Client: What is the target, and where does the binder sit?

Consultant: It is CutA, a divalent-cation tolerance protein from Aliikangiella. Our nanobody lies across two helices and their neighboring loops. All structures and binding effects here are computed, not measured.

Client: Here are the sequences, each numbered consecutively, without antibody numbering.

Target: MSHSESSDYKLCLTTVDNKSVAKEIALSLVQQKLVACVNVCSNLTSFYQWEGEIVEDREFLLLMKTSSLKIDELSAKLAEVHPYEVPEFIVLPIESGSQEYLDWISRSLE

Starting nanobody: DVQLQESGGGLVQAGGSLRLSCAASGSTSGIFLMGWWRQAPGKEREFVARIYKNGRINLADSVKGRFTISIDSAENTLALQMNRLKPEDTAVYYCFAAALNDYWGQGTQVTVSS

The predicted pose of the binder on its target:
Amino acid sequence: MSHSESSDYKLCLTTVDNKSVAKEIALSLVQQKLVACVNVCSNLTSFYQWEGEIVEDREFLLLMKTSSLKIDELSAKLAEVHPYEVPEFIVLPIESGSQEYLDWISRSLE
Amino acid sequence: DVQLQESGGGLVQAGGSLRLSCAASGSTSGIFLMGWWRQAPGKEREFVARIYKNGRINLADSVKGRFTISIDSAENTLALQMNRLKPEDTAVYYCFAAALNDYWGQGTQVTVSS
Repeated sequence: MSHSESSDYKLCLTTVDNKSVAKEIALSLVQQKLVACVNVCSNLTSFYQWEGEIVEDREFLLLMKTSSLKIDELSAKLAEVHPYEVPEFIVLPIESGSQEYLDWISRSLE
Repeated sequence: DVQLQESGGGLVQAGGSLRLSCAASGSTSGIFLMGWWRQAPGKEREFVARIYKNGRINLADSVKGRFTISIDSAENTLALQMNRLKPEDTAVYYCFAAALNDYWGQGTQVTVSS
């Protein structure tokens, strides 16, 4: 048996422009065990190029902790419920974490 | 639990119109969006339209300008008005509702003859 504990876990990012939609998505993802937890970060100011202009928007960042096994299902779920036509969905490996916390992620997804 | 019942499907000639309805019953207060997905024979299920509790609407590019999604003010009845139908719109159309859990209807067949 060999298993890289941190490589099985992912930190995923998405953003939405509405607080109540962010909350409802977060609750649904946790309820359906697609993620162990979601942090919703309010008061995000986003700057980006759009149609030749720099746009300034207020957004909400969802930080989602999950396992590699849930990524495809999580991606499909966000396509179902995310309000953007092309939603941000970025997946980062968790390089390390306490064993107790990583185990908690696994148990939360069972 | 939420139960979803679709109606309004059928056979229509190309260029015609149909109106699909979806009645939601049961524990509906937690629904934050409703929508329509469709599946043609031999294809994957694809997104058509959705509407959020706050009124935001998304439409698939393939139906923009032809389909309109709305919720009846008599509550929890979702509608899809489909105009200028094409043979490519032929599919089983599924009502979808998201709350803490996801709910799907049984589907209604739409067939567009050329």

What about R50K with N58R, in the binder's CDR2? Arg50 hydrogen-bonds to the target backbone at Ala79, Glu80 and His82. Asn58 rests on the target's Pro83 and bonds to its backbone.

Consultant: The pair comes out ahead in the prediction and becomes the current lead. Lys50 keeps all those bonds, while Arg58 reaches the target's Tyr84 and Glu85, bonding to the Tyr84 backbone. Positive charge near Glu85 may help, though neither swap is isolated.

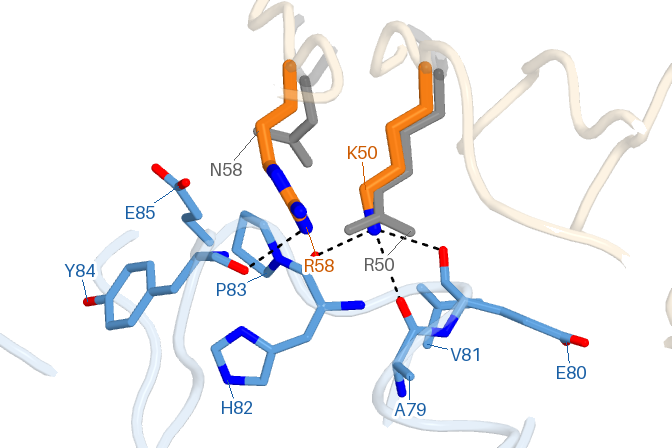
R50K and N58R beside target residues Ala79 to Glu85, with old side chains gray, new ones orange and the target blue. In every panel, a dashed line is a polar contact in that particular model; only those that persist from model to model count as bonds in the text.

Client: And F32M with R56S? Phe32, in CDR1, lies against the target's Glu24, Ile25 and Val81. Arg56 forms a salt bridge with its Asp17 and touches Pro83 and Tyr84.

Consultant: This variant is far less likely to bind, by the model, and has no reliable placement. Losing the ring, the salt bridge or both could be responsible.

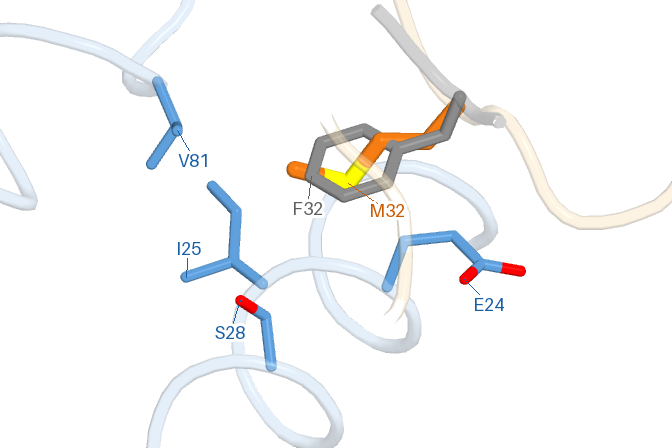
F32M with target residues Glu24, Ile25, Ser28 and Val81.

Client: What does K50I do, given Lys50's bonds to the target backbone?

Consultant: It is expected to reduce affinity sharply. Ile50 only grazes the target's Glu80, and the binder's Arg58 takes up bonds to Ala79 and His82. A target helix ends here, presumably exposing carbonyl oxygens that an isoleucine side chain cannot bond to.

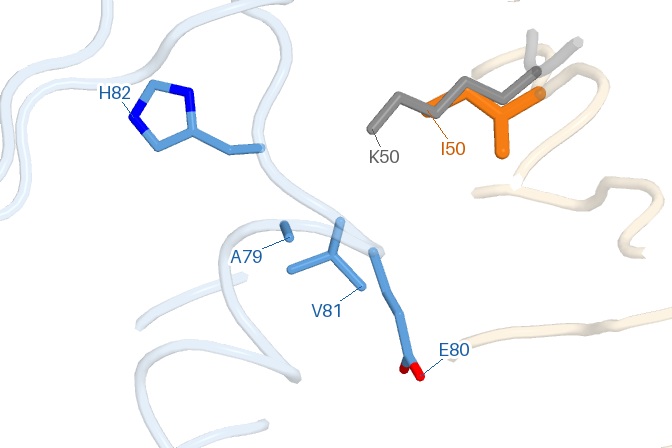
K50I with target residues Ala79 to His82.

Client: How about Y52K with L100Q? Tyr52 contacts the target's Val21 and Pro83 and bonds to its backbone at Val81 and His82. Leu100, in CDR3, leans on its Leu27 and Gln31, with a backbone bond to Gln32.

Consultant: The prediction puts this far behind, with no trustworthy pose. Both swaps bring strongly polar groups to greasy contacts, so either may be costly.

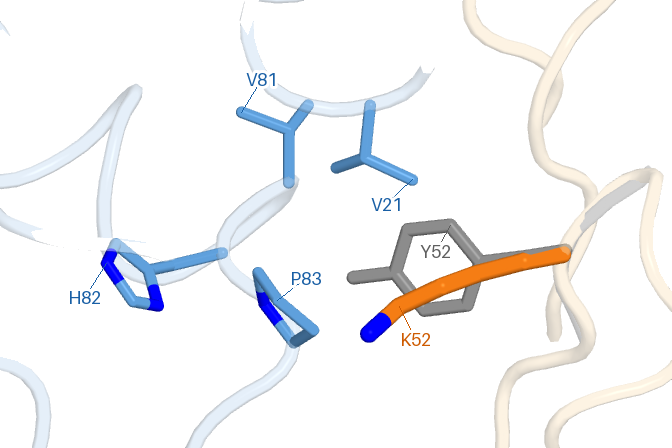
Y52K, overlaid on the earlier pose, with target residues Val21, Val81, His82 and Pro83.

Client: Take K50Q with R56A, at the lysine bonding to the target's helix end and the arginine paired with its Asp17.

Consultant: These are expected to hurt. Gln50 bonds only to the target's His82, as Arg58 now does too, and Ala56 makes no lasting contact. Removing two positive charges probably suits this acidic surface poorly.

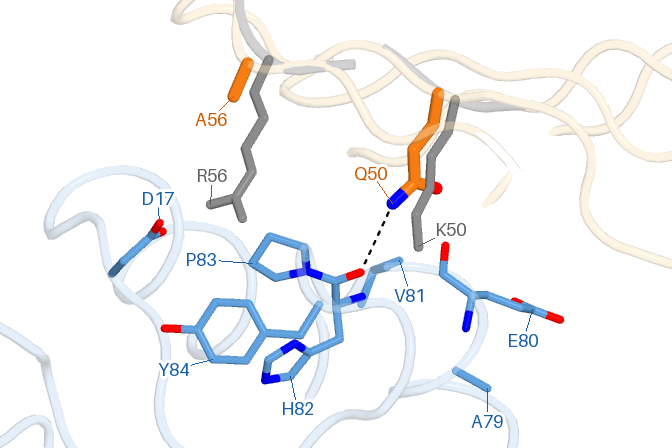
K50Q and R56A with target residues Asp17 and Ala79 to Tyr84.

Client: What if K50E reverses the charge facing that helix end?

Consultant: Binding becomes much less likely, by the model, which settles on no dependable pose. Glutamate probably repels the carbonyl oxygens and the target's Glu80.

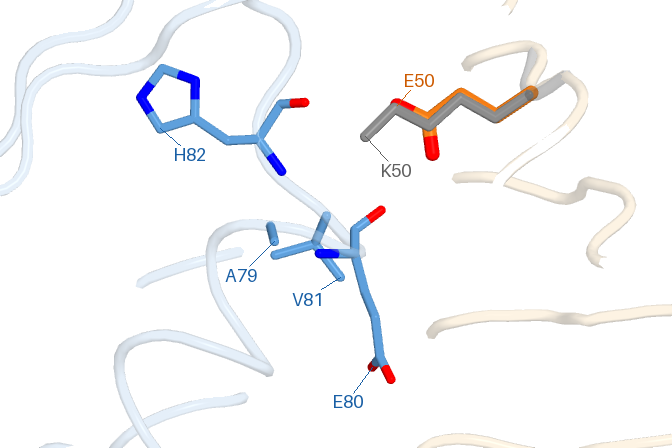
K50E, overlaid on the earlier pose, with target residues Ala79 to His82.

Client: And N54Y in CDR2? Asn54 just brushes the target's Asn18.

Consultant: That is expected to enhance affinity, and the current lead now includes it. Tyr54 hydrogen-bonds to the target's Asp17 and lies against Asn18 and Val21. Contact with the target's Val81 also shifts from the binder's Phe96 toward Tyr52. The larger side chain seems to cover surface that asparagine misses.

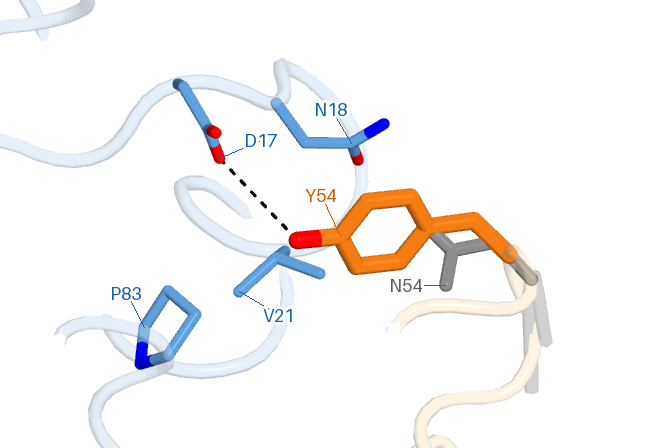
N54Y with target residues Asp17, Asn18, Val21 and Pro83.

Client: What about L33Q with K50R? Leu33 touches the target's Val81, and Lys50 at this point bonds to the backbone of Glu80 and His82.

Consultant: Together they are expected to hurt badly, and the pose is uncertain. Arg50 makes good bonds in the starting design, so I suspect the polar glutamine beside Val81, though it is not tried alone.

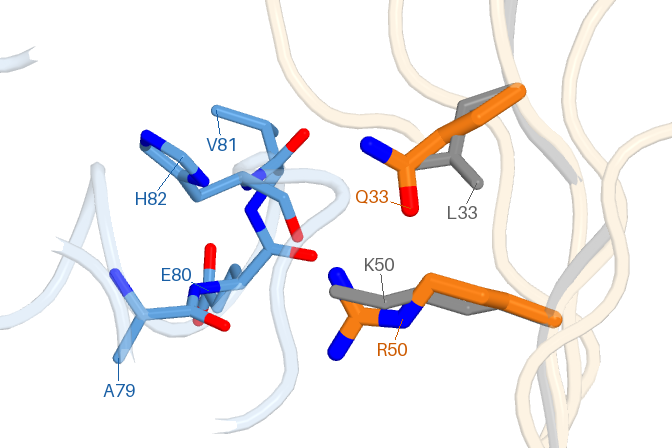
K50R and L33Q, overlaid on the earlier pose, with target residues Ala79 to His82.

Client: Consider F32Y with Y52M. Phe32 meets the target's Glu24, Ile25 and Val81. Tyr52 meets its Val21, Val81 and Pro83, with two bonds to its backbone.

Consultant: This variant is more likely to bind, by the model, and takes over as the current lead. Tyr32 keeps the ring's contacts and adds a hydrogen bond to the target's Ser28. Met52 gives up the backbone bonds but stays on Val21 and Pro83, suggesting nonpolar contact is enough there. The binder's Phe96 also regains Val81. The credit cannot be divided between the swaps.

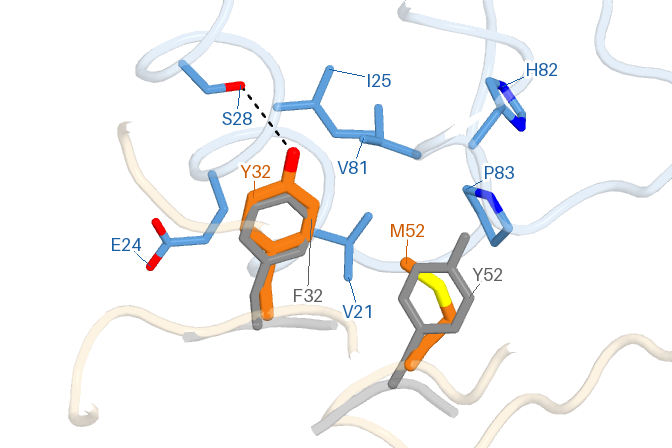
F32Y and Y52M with target residues including Val21, Ile25, Ser28, Val81 and Pro83.

Client: And Y54T with A99P? Tyr54 covers the target's Asp17, Asn18 and Val21, while Ala99 skims its Ser28 and Gln32.

Consultant: A large drop in affinity is expected, with no convincing placement. Threonine probably lacks tyrosine's reach, and proline may distort CDR3.

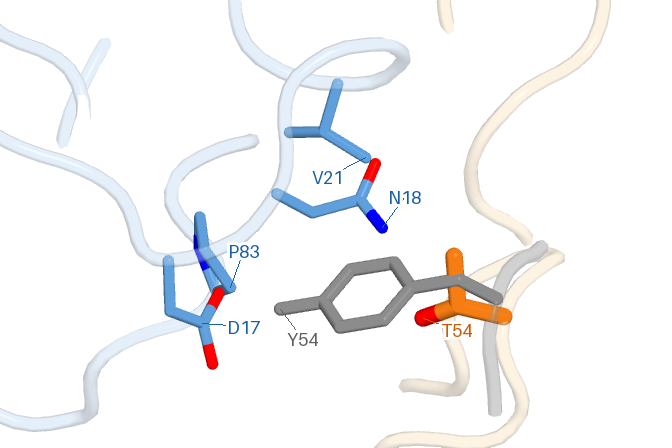
Y54T, overlaid on the earlier pose, with target residues Asp17, Asn18, Val21 and Pro83.

Client: How does L100F fare, where leucine rests on the target's Leu27 and Gln31?

Consultant: It comes out behind in the prediction. Phe100 keeps both partners and the backbone bond to Gln32, so the contacts do not explain the loss.

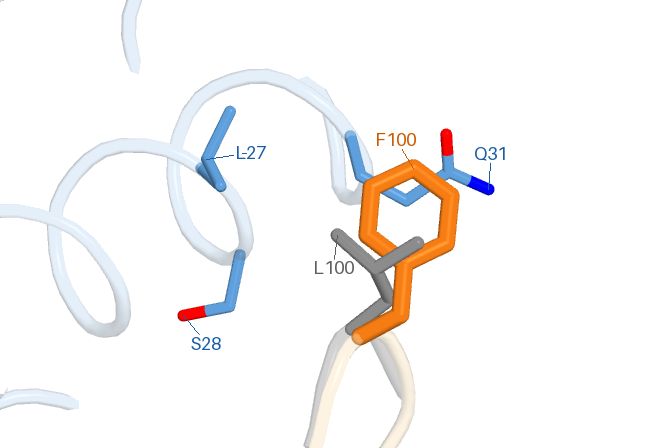
L100F with target residues Leu27, Ser28 and Gln31.

Client: What about Y54D, replacing the tyrosine bonded to the target's Asp17?

Consultant: Expect reduced affinity. Asp54 hardly reaches the target's Asn18 and Val21, and a new salt bridge from the binder's Lys53 to the target's Glu24 does not compensate. The missing ring and hydrogen bond are the likely cost.

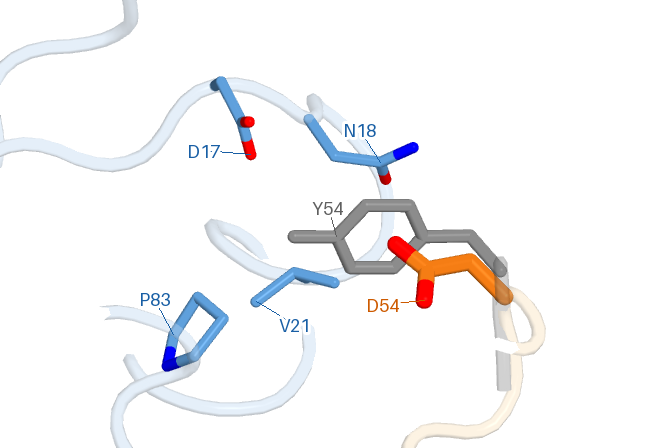
Y54D with target residues Asp17, Asn18, Val21 and Pro83.

Client: And Y54N with L59F? Tyr54 has those same partners, while Leu59 has no stable target contact.

Consultant: By the model, this is much less likely to bind. Asn54 only brushes the target's Asn18 and Val21, and Phe59 stays clear, although the Lys53 salt bridge appears again. Undoing the earlier tyrosine gain probably contributes; the share due to Phe59 is unknown.

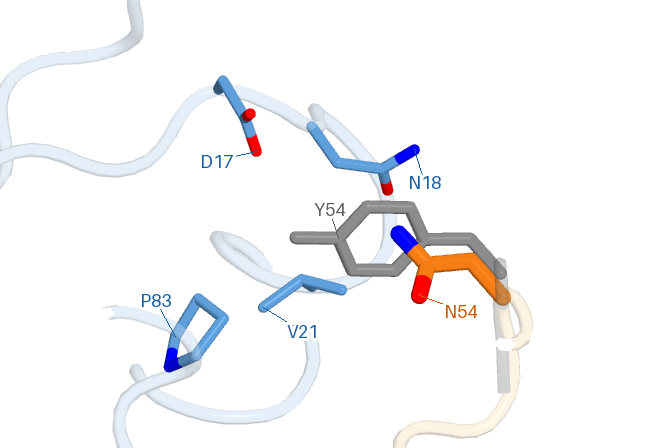
Y54N with target residues Asp17, Asn18, Val21 and Pro83.

Client: Suppose Y54N comes with A99L, changing that tyrosine and the alanine near the target's Ser28 and Gln32.

Consultant: The variant falls far behind in the prediction. Asn54 again makes only faint contact, and Leu99 merely grazes Ser28. The added bulk appears to offer nothing in return for the lost ring.

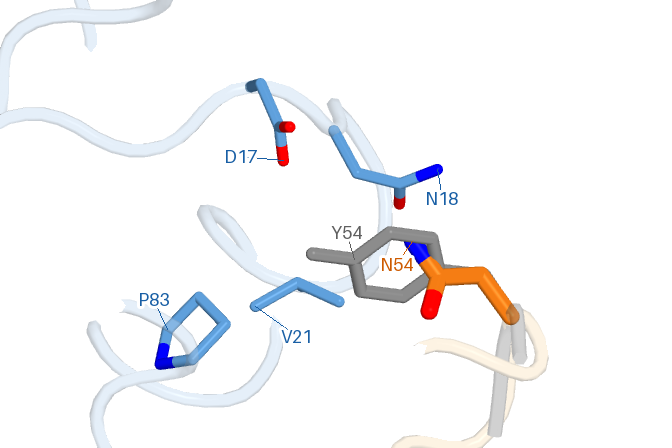
Y54N in this pairing, with target residues Asp17, Asn18, Val21 and Pro83.

Client: What about Y32K with F96I? Both rings touch the target's Val81, and Tyr32 also meets Glu24, Ile25 and Ser28.

Consultant: They are expected to reduce affinity greatly, leaving no credible pose. Removing both rings may break up the nonpolar cluster around Val81, and lysine could be awkward beside Ile25.

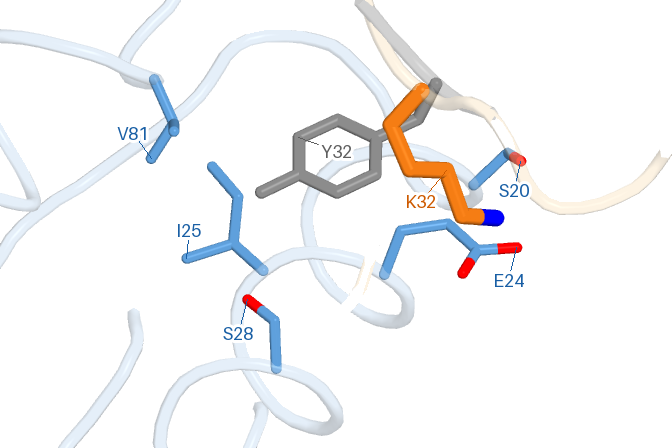
Y32K, overlaid on the earlier pose, with target residues including Glu24, Ile25, Ser28 and Val81.

Client: And A99N with L100Y? Ala99 is barely engaged, while Leu100 contacts the target's Leu27, Gln31 and Gln32.

Consultant: This is expected to hurt considerably. Asn99 scarcely meets the target's Ser28, Tyr100 loses Leu27, and the binder's Tyr32 loses its bond to Ser28. The bigger residues may sit poorly along this helix, disturbing their neighbor.

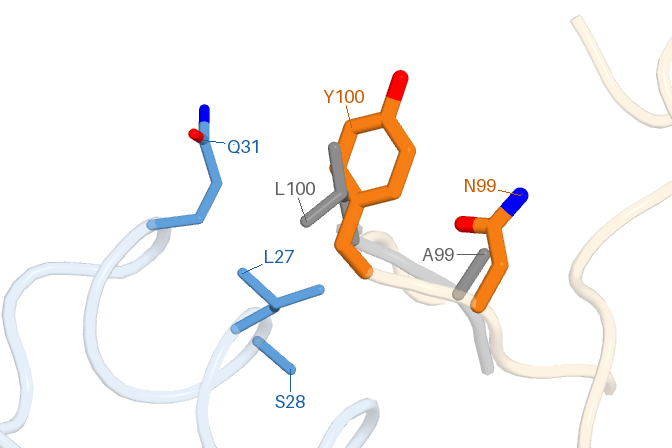
L100Y and A99N with target residues Leu27, Ser28 and Gln31.

Client: How about D102G in CDR3? Asp102 forms a salt bridge with the target's Lys77 but lies near the like-charged Glu80.

Consultant: The prediction places it well behind, without a reliable pose. The salt bridge probably outweighs the repulsion, and glycine may also loosen the loop.

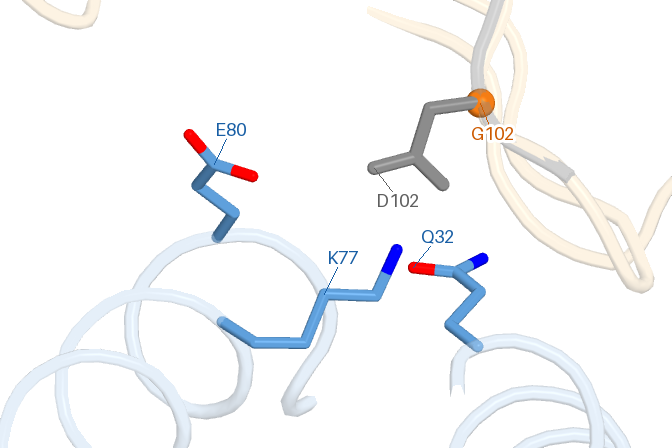
D102G, overlaid on the earlier pose, with target residues Gln32, Lys77 and Glu80.

Client: And A99S alone, at that light contact with the target's Ser28 and Gln32?

Consultant: Predicted binding is about unchanged, so the current lead stays. Ser99 only skims Ser28, and its hydroxyl apparently finds no useful partner.

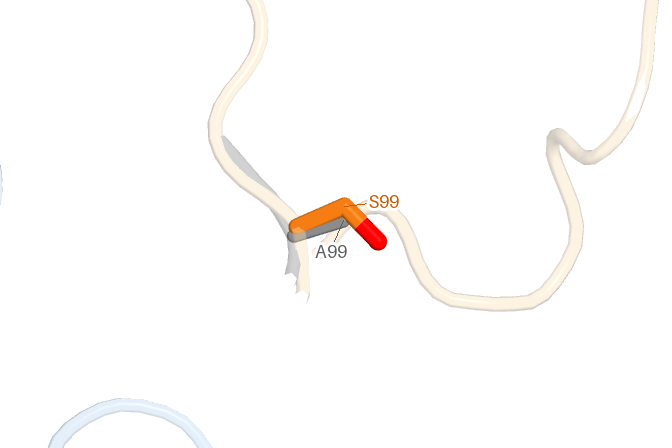
A99S, with no target residue near enough to draw.

Client: What does K50P do to the lysine's bonds with the target's Ala79, Glu80 and His82?

Consultant: It is expected to hurt severely. Pro50 has no lasting target contact, though the binder's Arg58 picks up a bond to His82. Proline cannot donate hydrogen bonds and may also strain its own strand.

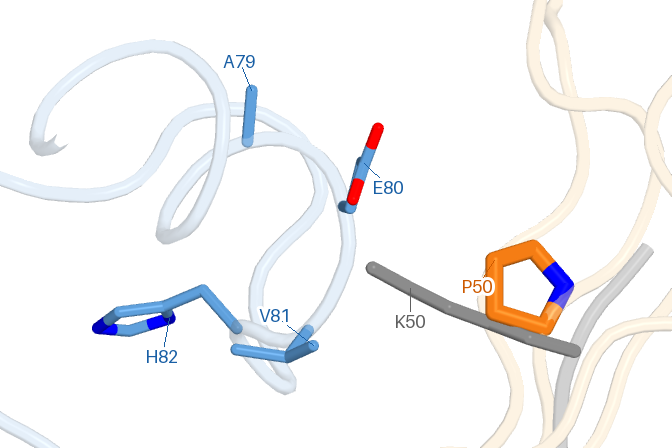
K50P with target residues Ala79 to His82.

Client: Which design is best overall?

Consultant: The one carrying F32Y, R50K, Y52M, N54Y and N58R. It comes out far ahead of the start in the prediction, with moderate confidence in its modelled interface.

Final nanobody: DVQLQESGGGLVQAGGSLRLSCAASGSTSGIYLMGWWRQAPGKEREFVAKIMKYGRIRLADSVKGRFTISIDSAENTLALQMNRLKPEDTAVYYCFAAALNDYWGQGTQVTVSS

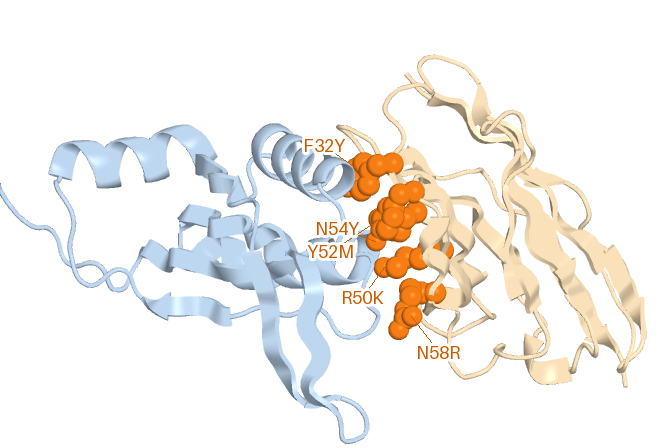
The whole final complex, with the target pale blue, the binder pale orange and the changed side chains as orange spheres.

Client: So what does this target want from a binder?

Consultant: The predictions favor a long, positive hydrogen-bond donor at binder position 50, facing the target backbone at Ala79, Glu80 and His82. They favor tyrosine at 54, spanning the target's Asp17, Asn18 and Val21, and Asp102 paired with its Lys77.

With less certainty, because these positions change only in pairs, they favor Tyr32, Leu33 and Phe96 around the target's Val81, Met52 against its Val21 and Pro83, and arginines at 56 and 58 facing its Asp17 and Glu85.

Leucine is preferred at binder position 100, while alanine or serine suffices at 99. The predictions argue against acidic or nonpolar residues at 50, short side chains at 54, aromatic rings at 100 and glycine at 102, and probably against strongly polar groups in the nonpolar contacts.